Client: The target is a phage virion morphogenesis protein from Gammaproteobacteria, possibly just one domain of it. The site mixes greasy side chains, charged groups and an exposed strand edge. How does a 74-residue minibinder satisfy all of them?

Target sequence: MAGTALKFDLNQLRSLDKRLEKLGDLDREGLLEGLGAEGESQTRRRIQEEKRGPDGAAWPDWSARYAGTRHGGHSLLLGEGDLLDSIQSRVSGGRVEWGSNLVYAAIHQFGGAGVGSNIPERAYLGISSANEEDLDAVVDDWLRTQEGGL

Starting binder: DDEEFEEKIEELDRKIEEVVAAFLAKIREQLMRSKGKSKNGFMIDIPPIEDLFEELKFLLFAKAKLEKEYEKRQ

The two are predicted to dock like this:
Amino acid sequence: MAGTALKFDLNQLRSLDKRLEKLGDLDREGLLEGLGAEGESQTRRRIQEEKRGPDGAAWPDWSARYAGTRHGGHSLLLGEGDLLDSIQSRVSGGRVEWGSNLVYAAIHQFGGAGVGSNIPERAYLGISSANEEDLDAVVDDWLRTQEGGL
Amino acid sequence: DDEEFEEKIEELDRKIEEVVAAFLAKIREQLMRSKGKSKNGFMIDIPPIEDLFEELKFLLFAKAKLEKEYEKRQ
Repeated sequence: MAGTALKFDLNQLRSLDKRLEKLGDLDREGLLEGLGAEGESQTRRRIQEEKRGPDGAAWPDWSARYAGTRHGGHSLLLGEGDLLDSIQSRVSGGRVEWGSNLVYAAIHQFGGAGVGSNIPERAYLGISSANEEDLDAVVDDWLRTQEGGL
Repeated sequence: DDEEFEEKIEELDRKIEEVVAAFLAKIREQLMRSKGKSKNGFMIDIPPIEDLFEELKFLLFAKAKLEKEYEKRQ
């Protein structure tokens, strides 16, 4: 009895798999693109507005010497906009990434102490508690879209 | 009947919630491991989760089929 029931269930599962192929697949790329877009948005907002690391701590202010070289249009990590403009995401091979490929971005992320620089750490990448909630919402919204498309 | 349909839908919804929770847990685990160790920047990487996608696909299809069968009885 139990062995027969198990074999029948496997045949039903196989039949359902064929029907799923005909109806299409889940929008996996759409989920990853949504997560990447949210990650970009969170990162840009941190640079443009929040001026706080992912742990919630405000970024260190400029030194008085450096502040004297800046314009009113400049702010922490936002000079000519090169870092902000470099934030992008990429979906490839079932994965998504977001961040910056600028050479100097690592000095801001980690601080310059390891390379003899006095630039303080101003982490612009990371996931705060609020960021986690927004990423969860991306997954939930995507799921509802997949349910509606069946 | 209506009670049997509701029980089956509830069970499928419970299983879907379990898969979604596992999905989110893998995402959170990867995010906790991300530290921005790249010399050229920091990239957060969401790991492949193919087995969870296949299980979710199966459950969503089974739910849709059950809902359509119930509609035919109305």

Consultant: It has to cover nonpolar surface while giving nearby charges and backbone groups suitable partners. This one uses two helices and a short strand. All structures and binding effects here are computed and could be mistaken. Each round is compared with the incumbent, the best design so far.

Client: Is F42->V in the binder's strand likely to hurt the interaction?

Consultant: No, it probably stays the same. Phenylalanine rests against target Q109 and L125. Valine lies against L125, G126 and I127, and its backbone hydrogen-bonds to target W98. A smaller hydrophobic residue seems adequate here, but the starting design remains the incumbent.

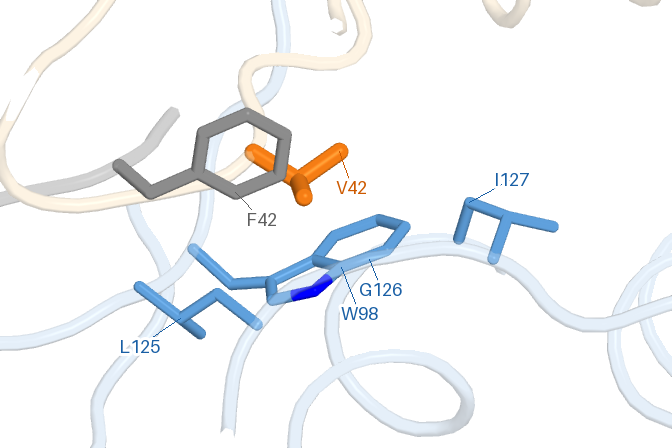
F42->V beside target W98, L125, G126 and I127, with the old side chain gray, the new one orange and target residues blue. Here and below, any dashes link polar atoms that lie close in one sampled model; the description keeps to bonds found in a majority of the models.

Client: True or false: L24->K, in the first helix, alters binding very little.

Consultant: False; predicted binding improves. Leucine sits against target D136, a poor chemical match. Lysine keeps that contact, lays its hydrocarbon stem on V139 and forms a salt bridge with D140, so it plausibly suits both the greasy and acidic parts of this helix. K24 joins the incumbent.

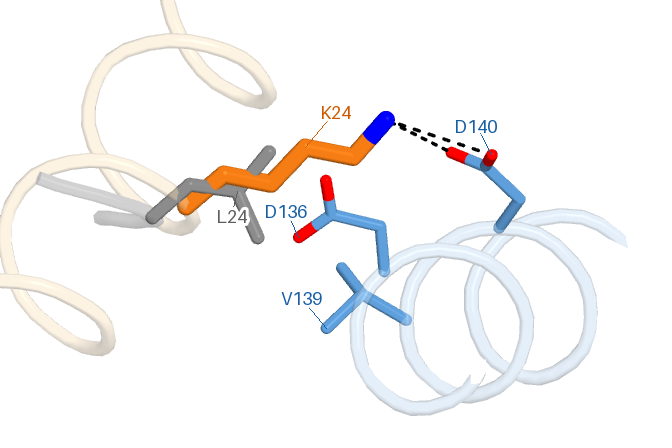
L24->K with target D136, V139 and D140.

Client: Would L31->F with I46->L hurt how the binder sticks?

Consultant: No, likely no real effect. In the first helix, phenylalanine extends position 31's reach from target I127 to W98 and L135. Loop residue 46 keeps its contact with target L32 and its backbone bond to G94. The extra coverage brings no evident gain, and neither change is kept.

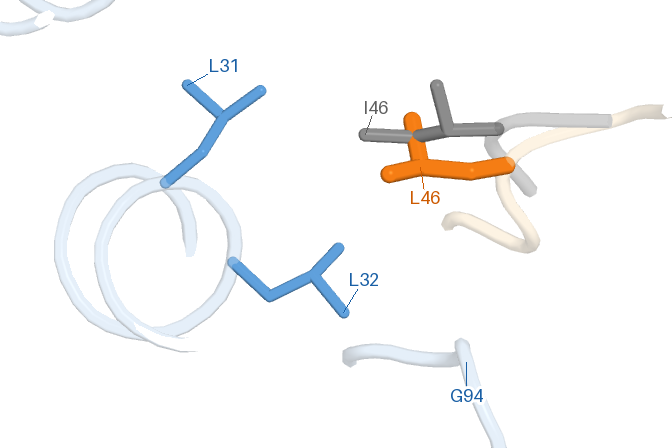
I46->L near target L31, L32 and G94.

Client: If R28->Q and N40->E were made in the binder, would binding suffer?

Consultant: Yes, it is predicted to suffer. The first helix's arginine forms salt bridges with target E132 and D136, which glutamine only grazes. Loop position 40 skims the area around target N101 either way. The pair also makes the binder more negative, but I can't assign blame to either change. Both are dropped.

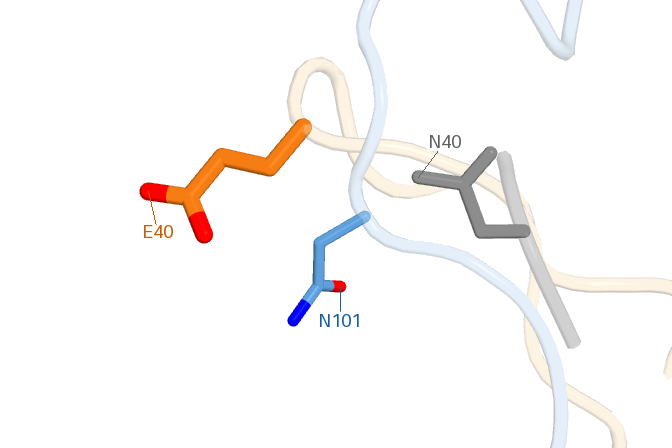
N40->E beside target N101.

Client: Are K24->V and S38->T likely to hurt the interaction?

Consultant: Yes, they likely do. Valine still touches target D136 but loses V139 and the salt bridge to D140. Loop position 38 gives up a faint contact with target F110, and the binder shifts. Losing the lysine is a plausible cause, though the pairing leaves that unproven. The incumbent stands.

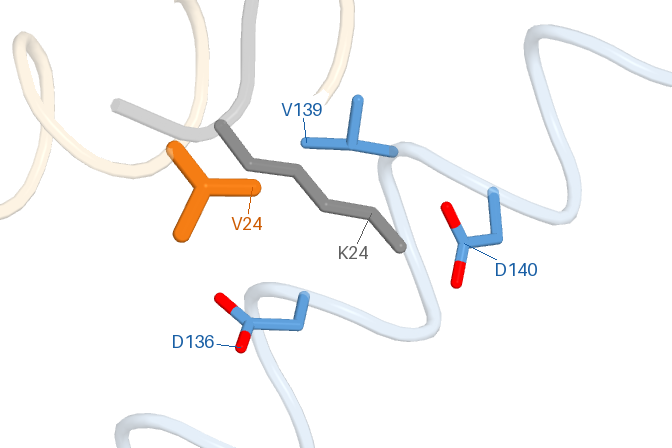
K24->V with target D136, V139 and D140.

Client: True or false: F58->I, in the second helix, makes little difference.

Consultant: True, as modelled. Phenylalanine touches target F8, L16 and L20, while isoleucine finds no lasting partner. Those contacts apparently contribute little in this design. We keep F58.

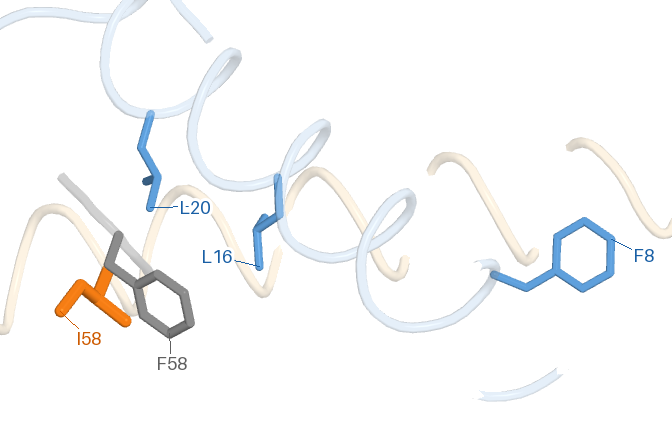
F58->I with target F8, L16 and L20.

Client: Would M43->V, in the strand, hurt binding?

Consultant: No, it is predicted to help a great deal. Methionine leans on target R95, and valine on both R95 and E97. The binder's neighboring I44 and I46 also gain packing against target L35 and G94. Valine's branched side chain favors strand geometry, so it may steady the whole segment. V43 is carried forward.

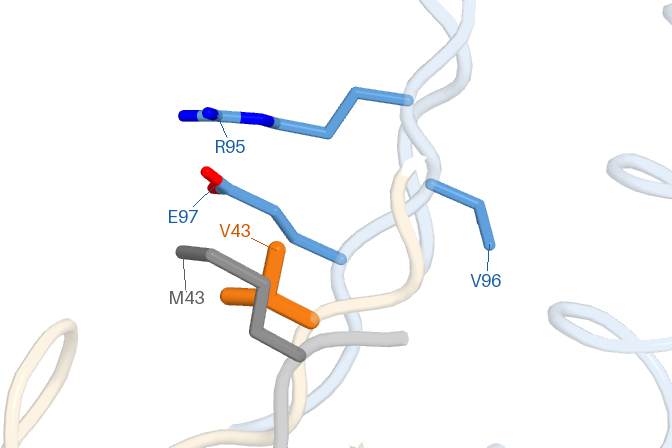
M43->V alongside target R95, V96 and E97.

Client: If F42->E were made, would binding suffer?

Consultant: Yes, severely, by the prediction. In the incumbent, the ring nestles among target W98, L125, G126 and I127, and the backbone bonds to W98. Glutamate loses that bond and merely brushes W98 and L125. A charge is probably too costly to bury in this nonpolar patch. F42 stays.

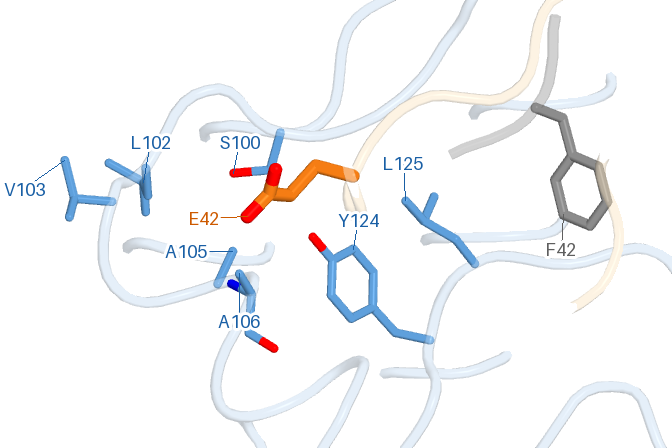
F42->E near target residues including S100, L102, Y124 and L125.

Client: Is L12->W, in the first helix, likely to hurt the interaction?

Consultant: No, it probably stays the same. Neither residue holds a consistent contact with the target, so the larger ring adds no useful surface. It isn't adopted.

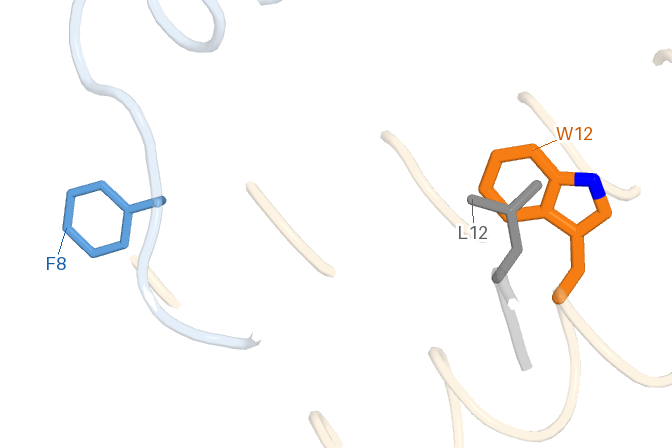
L12->W with target F8.

Client: True or false: E54->R, in the second helix, has little effect.

Consultant: False; predicted binding deteriorates sharply. Glutamate forms a salt bridge with target R28, despite lying near the like-charged D25. Arginine engages neither. Charge reversal presumably replaces attraction to that target arginine with repulsion, so E54 stays.

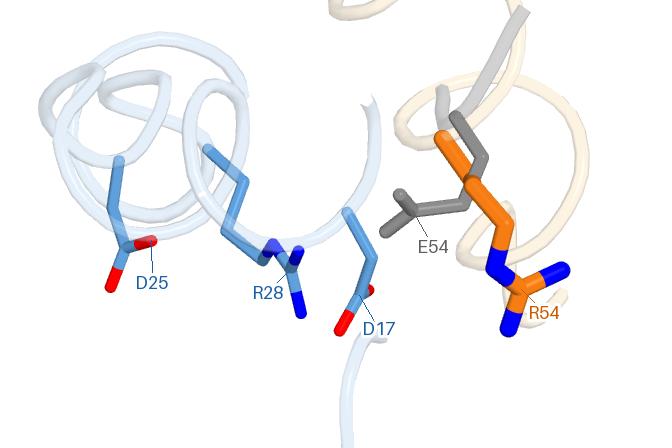
E54->R with target D17, D25 and R28.

Client: Would F58->R with F61->H hurt how the binder sticks?

Consultant: Yes, it's predicted to hurt. Position 58 has no stable contact in this comparison, before or after. Further along the second helix, F61 rests on target L20 and L23, histidine loses both, and the binder moves. That suggests the leucines want a nonpolar partner, although the arginine could also contribute. Neither is kept.

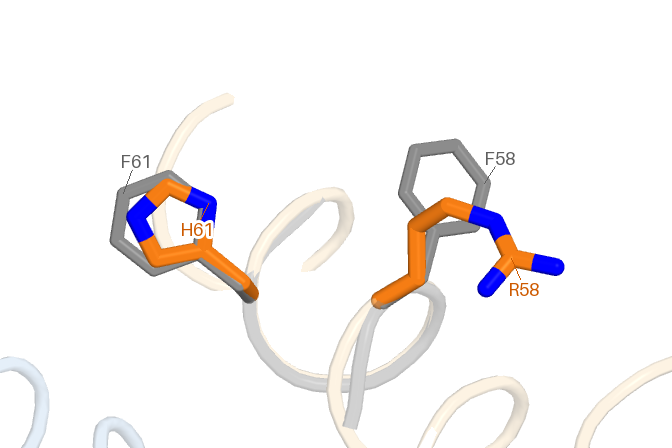
F61->H and F58->R, with no target residue close enough to be drawn.

Client: If L12->F and F42->I were made, would binding suffer?

Consultant: Yes, I expect it would. Position 12 stays clear of the target. Isoleucine at 42 keeps its packing and backbone bond with target W98 but loses L125, G126 and I127 as the binder shifts. Since valine was tolerated in the starting design, smaller size alone is a doubtful explanation, and F12 may play a part. We discard both.

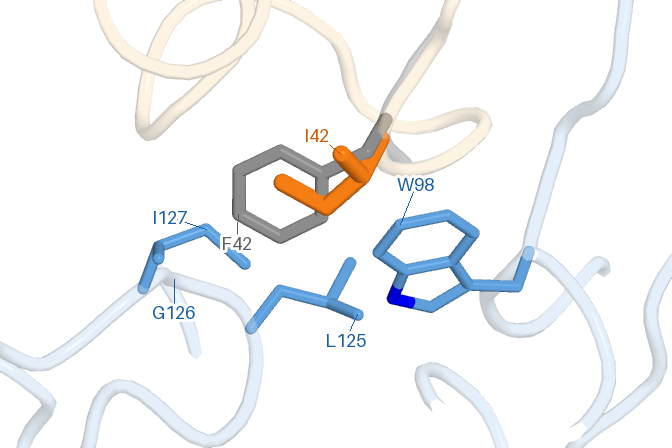
F42->I with target W98, L125, G126 and I127.

Client: Is F42->Y likely to hurt the interaction?

Consultant: No, it probably holds level. Tyrosine preserves phenylalanine's contacts and adds a hydrogen bond to the backbone of target G126. That bond may only repay the cost of taking a hydroxyl out of water. The incumbent keeps F42.

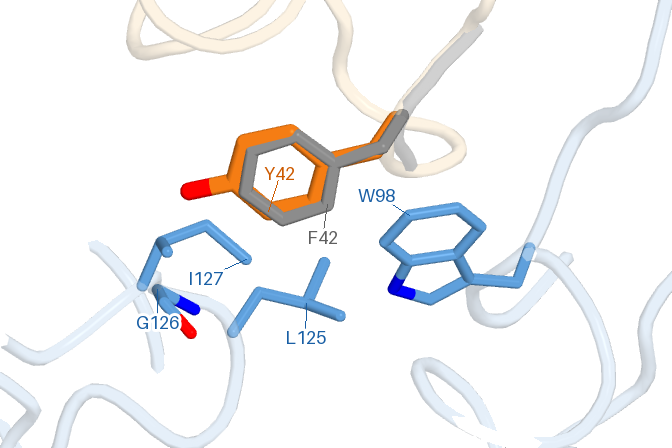
F42->Y with target W98, L125, G126 and I127.

Client: True or false: E50->P, early in the second helix, hardly affects binding.

Consultant: False; computed binding deteriorates. The salt bridge to target R28 disappears, and the binder's V43 and I46 lose packing on target R95 and G94. Proline removes the charge and restricts the backbone, and either could matter. E50 stays.

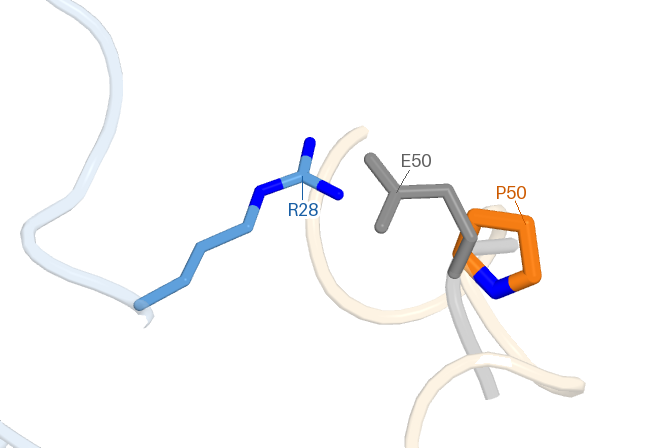
E50->P with target R28.

Client: Would L12->V with P47->H hurt binding?

Consultant: No, it should help, according to the prediction. Valine touches target L10, where leucine had no firm partner. In the loop after the strand, proline grazes target G94 and histidine makes no lasting contact. Elsewhere, binder F23, K39 and F58 gain contacts with target L31, F110 and R14, respectively. The binder may settle more snugly, but neither change can be credited alone. Both enter the incumbent.

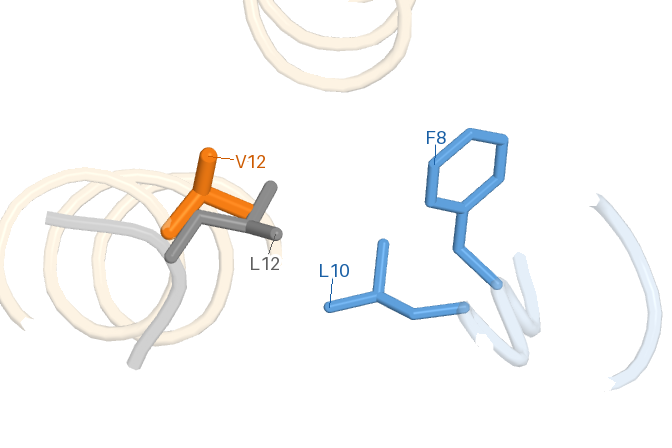
L12->V with target F8 and L10.

Client: If the binder's R28->Y and R73->S were made, would binding suffer?

Consultant: No, it is expected to hold steady. Tyrosine stays against target E132 but gives up the salt bridges to E132 and D136, while binder M32 gains contact with target I127. Near the binder's end, serine loses only a glancing touch on target A5. Packing may offset the missing charge pairs. Neither change is retained.

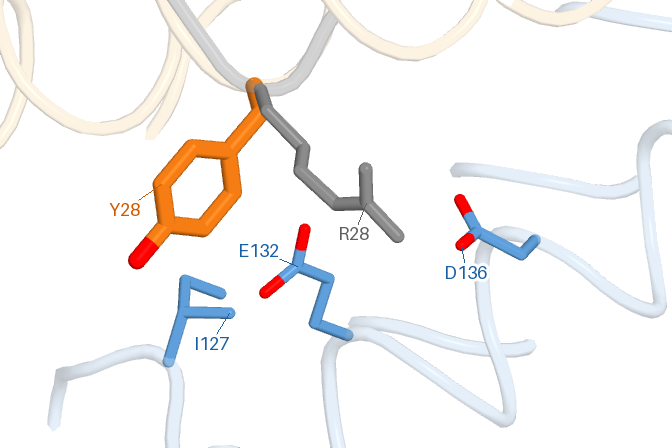
Binder R28->Y with target I127, E132 and D136.

Client: Is the binder's L31->M likely to hurt the interaction?

Consultant: Yes, it likely does. Methionine keeps target I127 but trades W98 for L135. Farther away, binder F61 loses target L13 and L20, and binder K63 loses its salt bridge to E147. Leucine and phenylalanine both reach W98, so that contact may help seat the helix. We keep leucine.

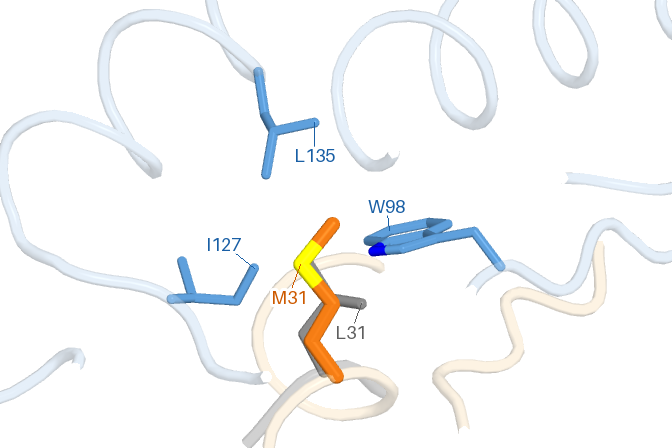
Binder L31->M with target W98, I127 and L135.

Client: True or false: I46->L on its own alters binding very little.

Consultant: True, in the prediction. Leucine retains packing on target R28 and L32 and the backbone bond to G94, though it no longer packs against that glycine. Either isomer seems to serve, and I46 remains.

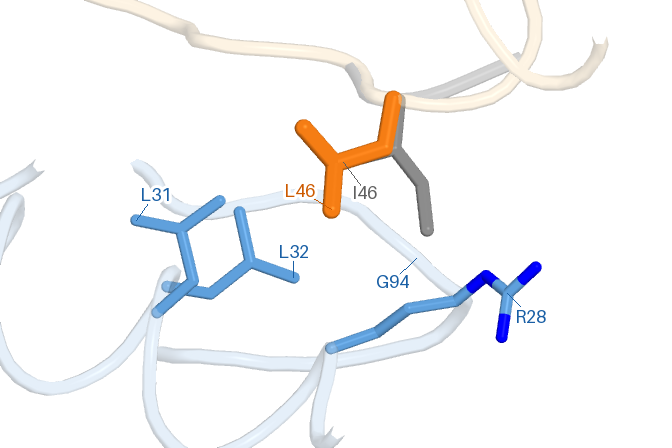
I46->L with target R28, L31, L32 and G94.

Client: Would the binder's R28->Y alone hurt how it sticks?

Consultant: No, likely no real effect. Again tyrosine rests on target E132, the salt bridges vanish, and binder M32 meets target I127. Those bridges therefore look replaceable, and their loss alone is an uncertain explanation for the earlier setback with R28->Q and N40->E. The incumbent is unchanged.

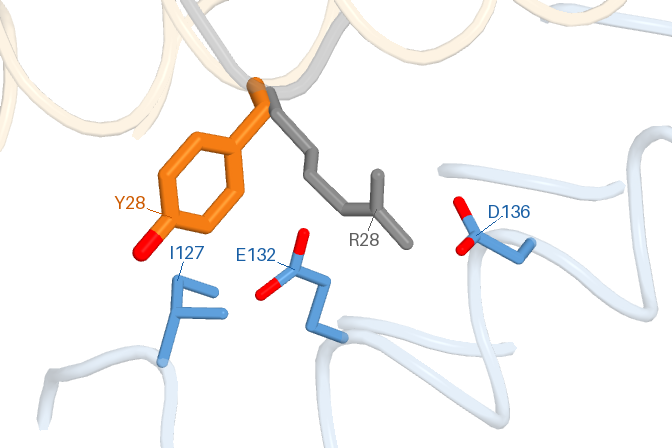
Binder R28->Y near target I127, E132 and D136.

Client: Which design comes out best overall?

Consultant: The one carrying L24->K, M43->V, L12->V and P47->H. It is predicted to bind far better than the starting design, with a confidently modelled interface.

Final binder: DDEEFEEKIEEVDRKIEEVVAAFKAKIREQLMRSKGKSKNGFVIDIHPIEDLFEELKFLLFAKAKLEKEYEKRQ

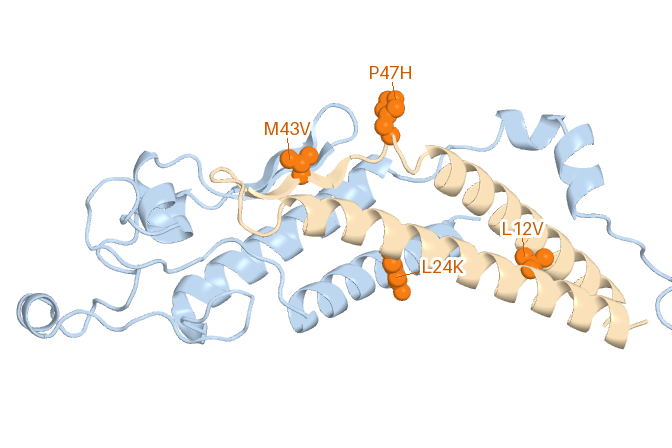
The final complex, with the target pale blue, the binder pale orange and side chains that differ from the start shown as orange spheres.

Client: So what does this target want from a binder?

Consultant: The predictions favor a strand and adjoining loops, binder positions 40 to 46, whose backbone pairs with target S100, W98, V96 and G94. They favor valine over methionine at 43, isoleucine or leucine at 46, and a hydrophobic residue at 42, where phenylalanine and tyrosine both cover the patch around target W98 and L125.

On the first helix, they favor lysine at 24 to reach target D140, and leucine at 31 against target W98 and I127. Position 28 accepts arginine or tyrosine. Valine at 12 and histidine at 47 are supported only as a pair.

On the second helix, they favor glutamates at 50 and 54 facing target R28, and probably a nonpolar ring at 61 against target L20 and L23. Binder F53, L56 and L60 cover more greasy surface, including target W142 and L143, but no round tests them.

The clearest predicted penalties come from a negative charge at 42 and a positive one at 54, followed by proline at 50 and methionine at 31. Extra bulk at 12 or an extra hydrogen bond at 42 brings no predicted gain.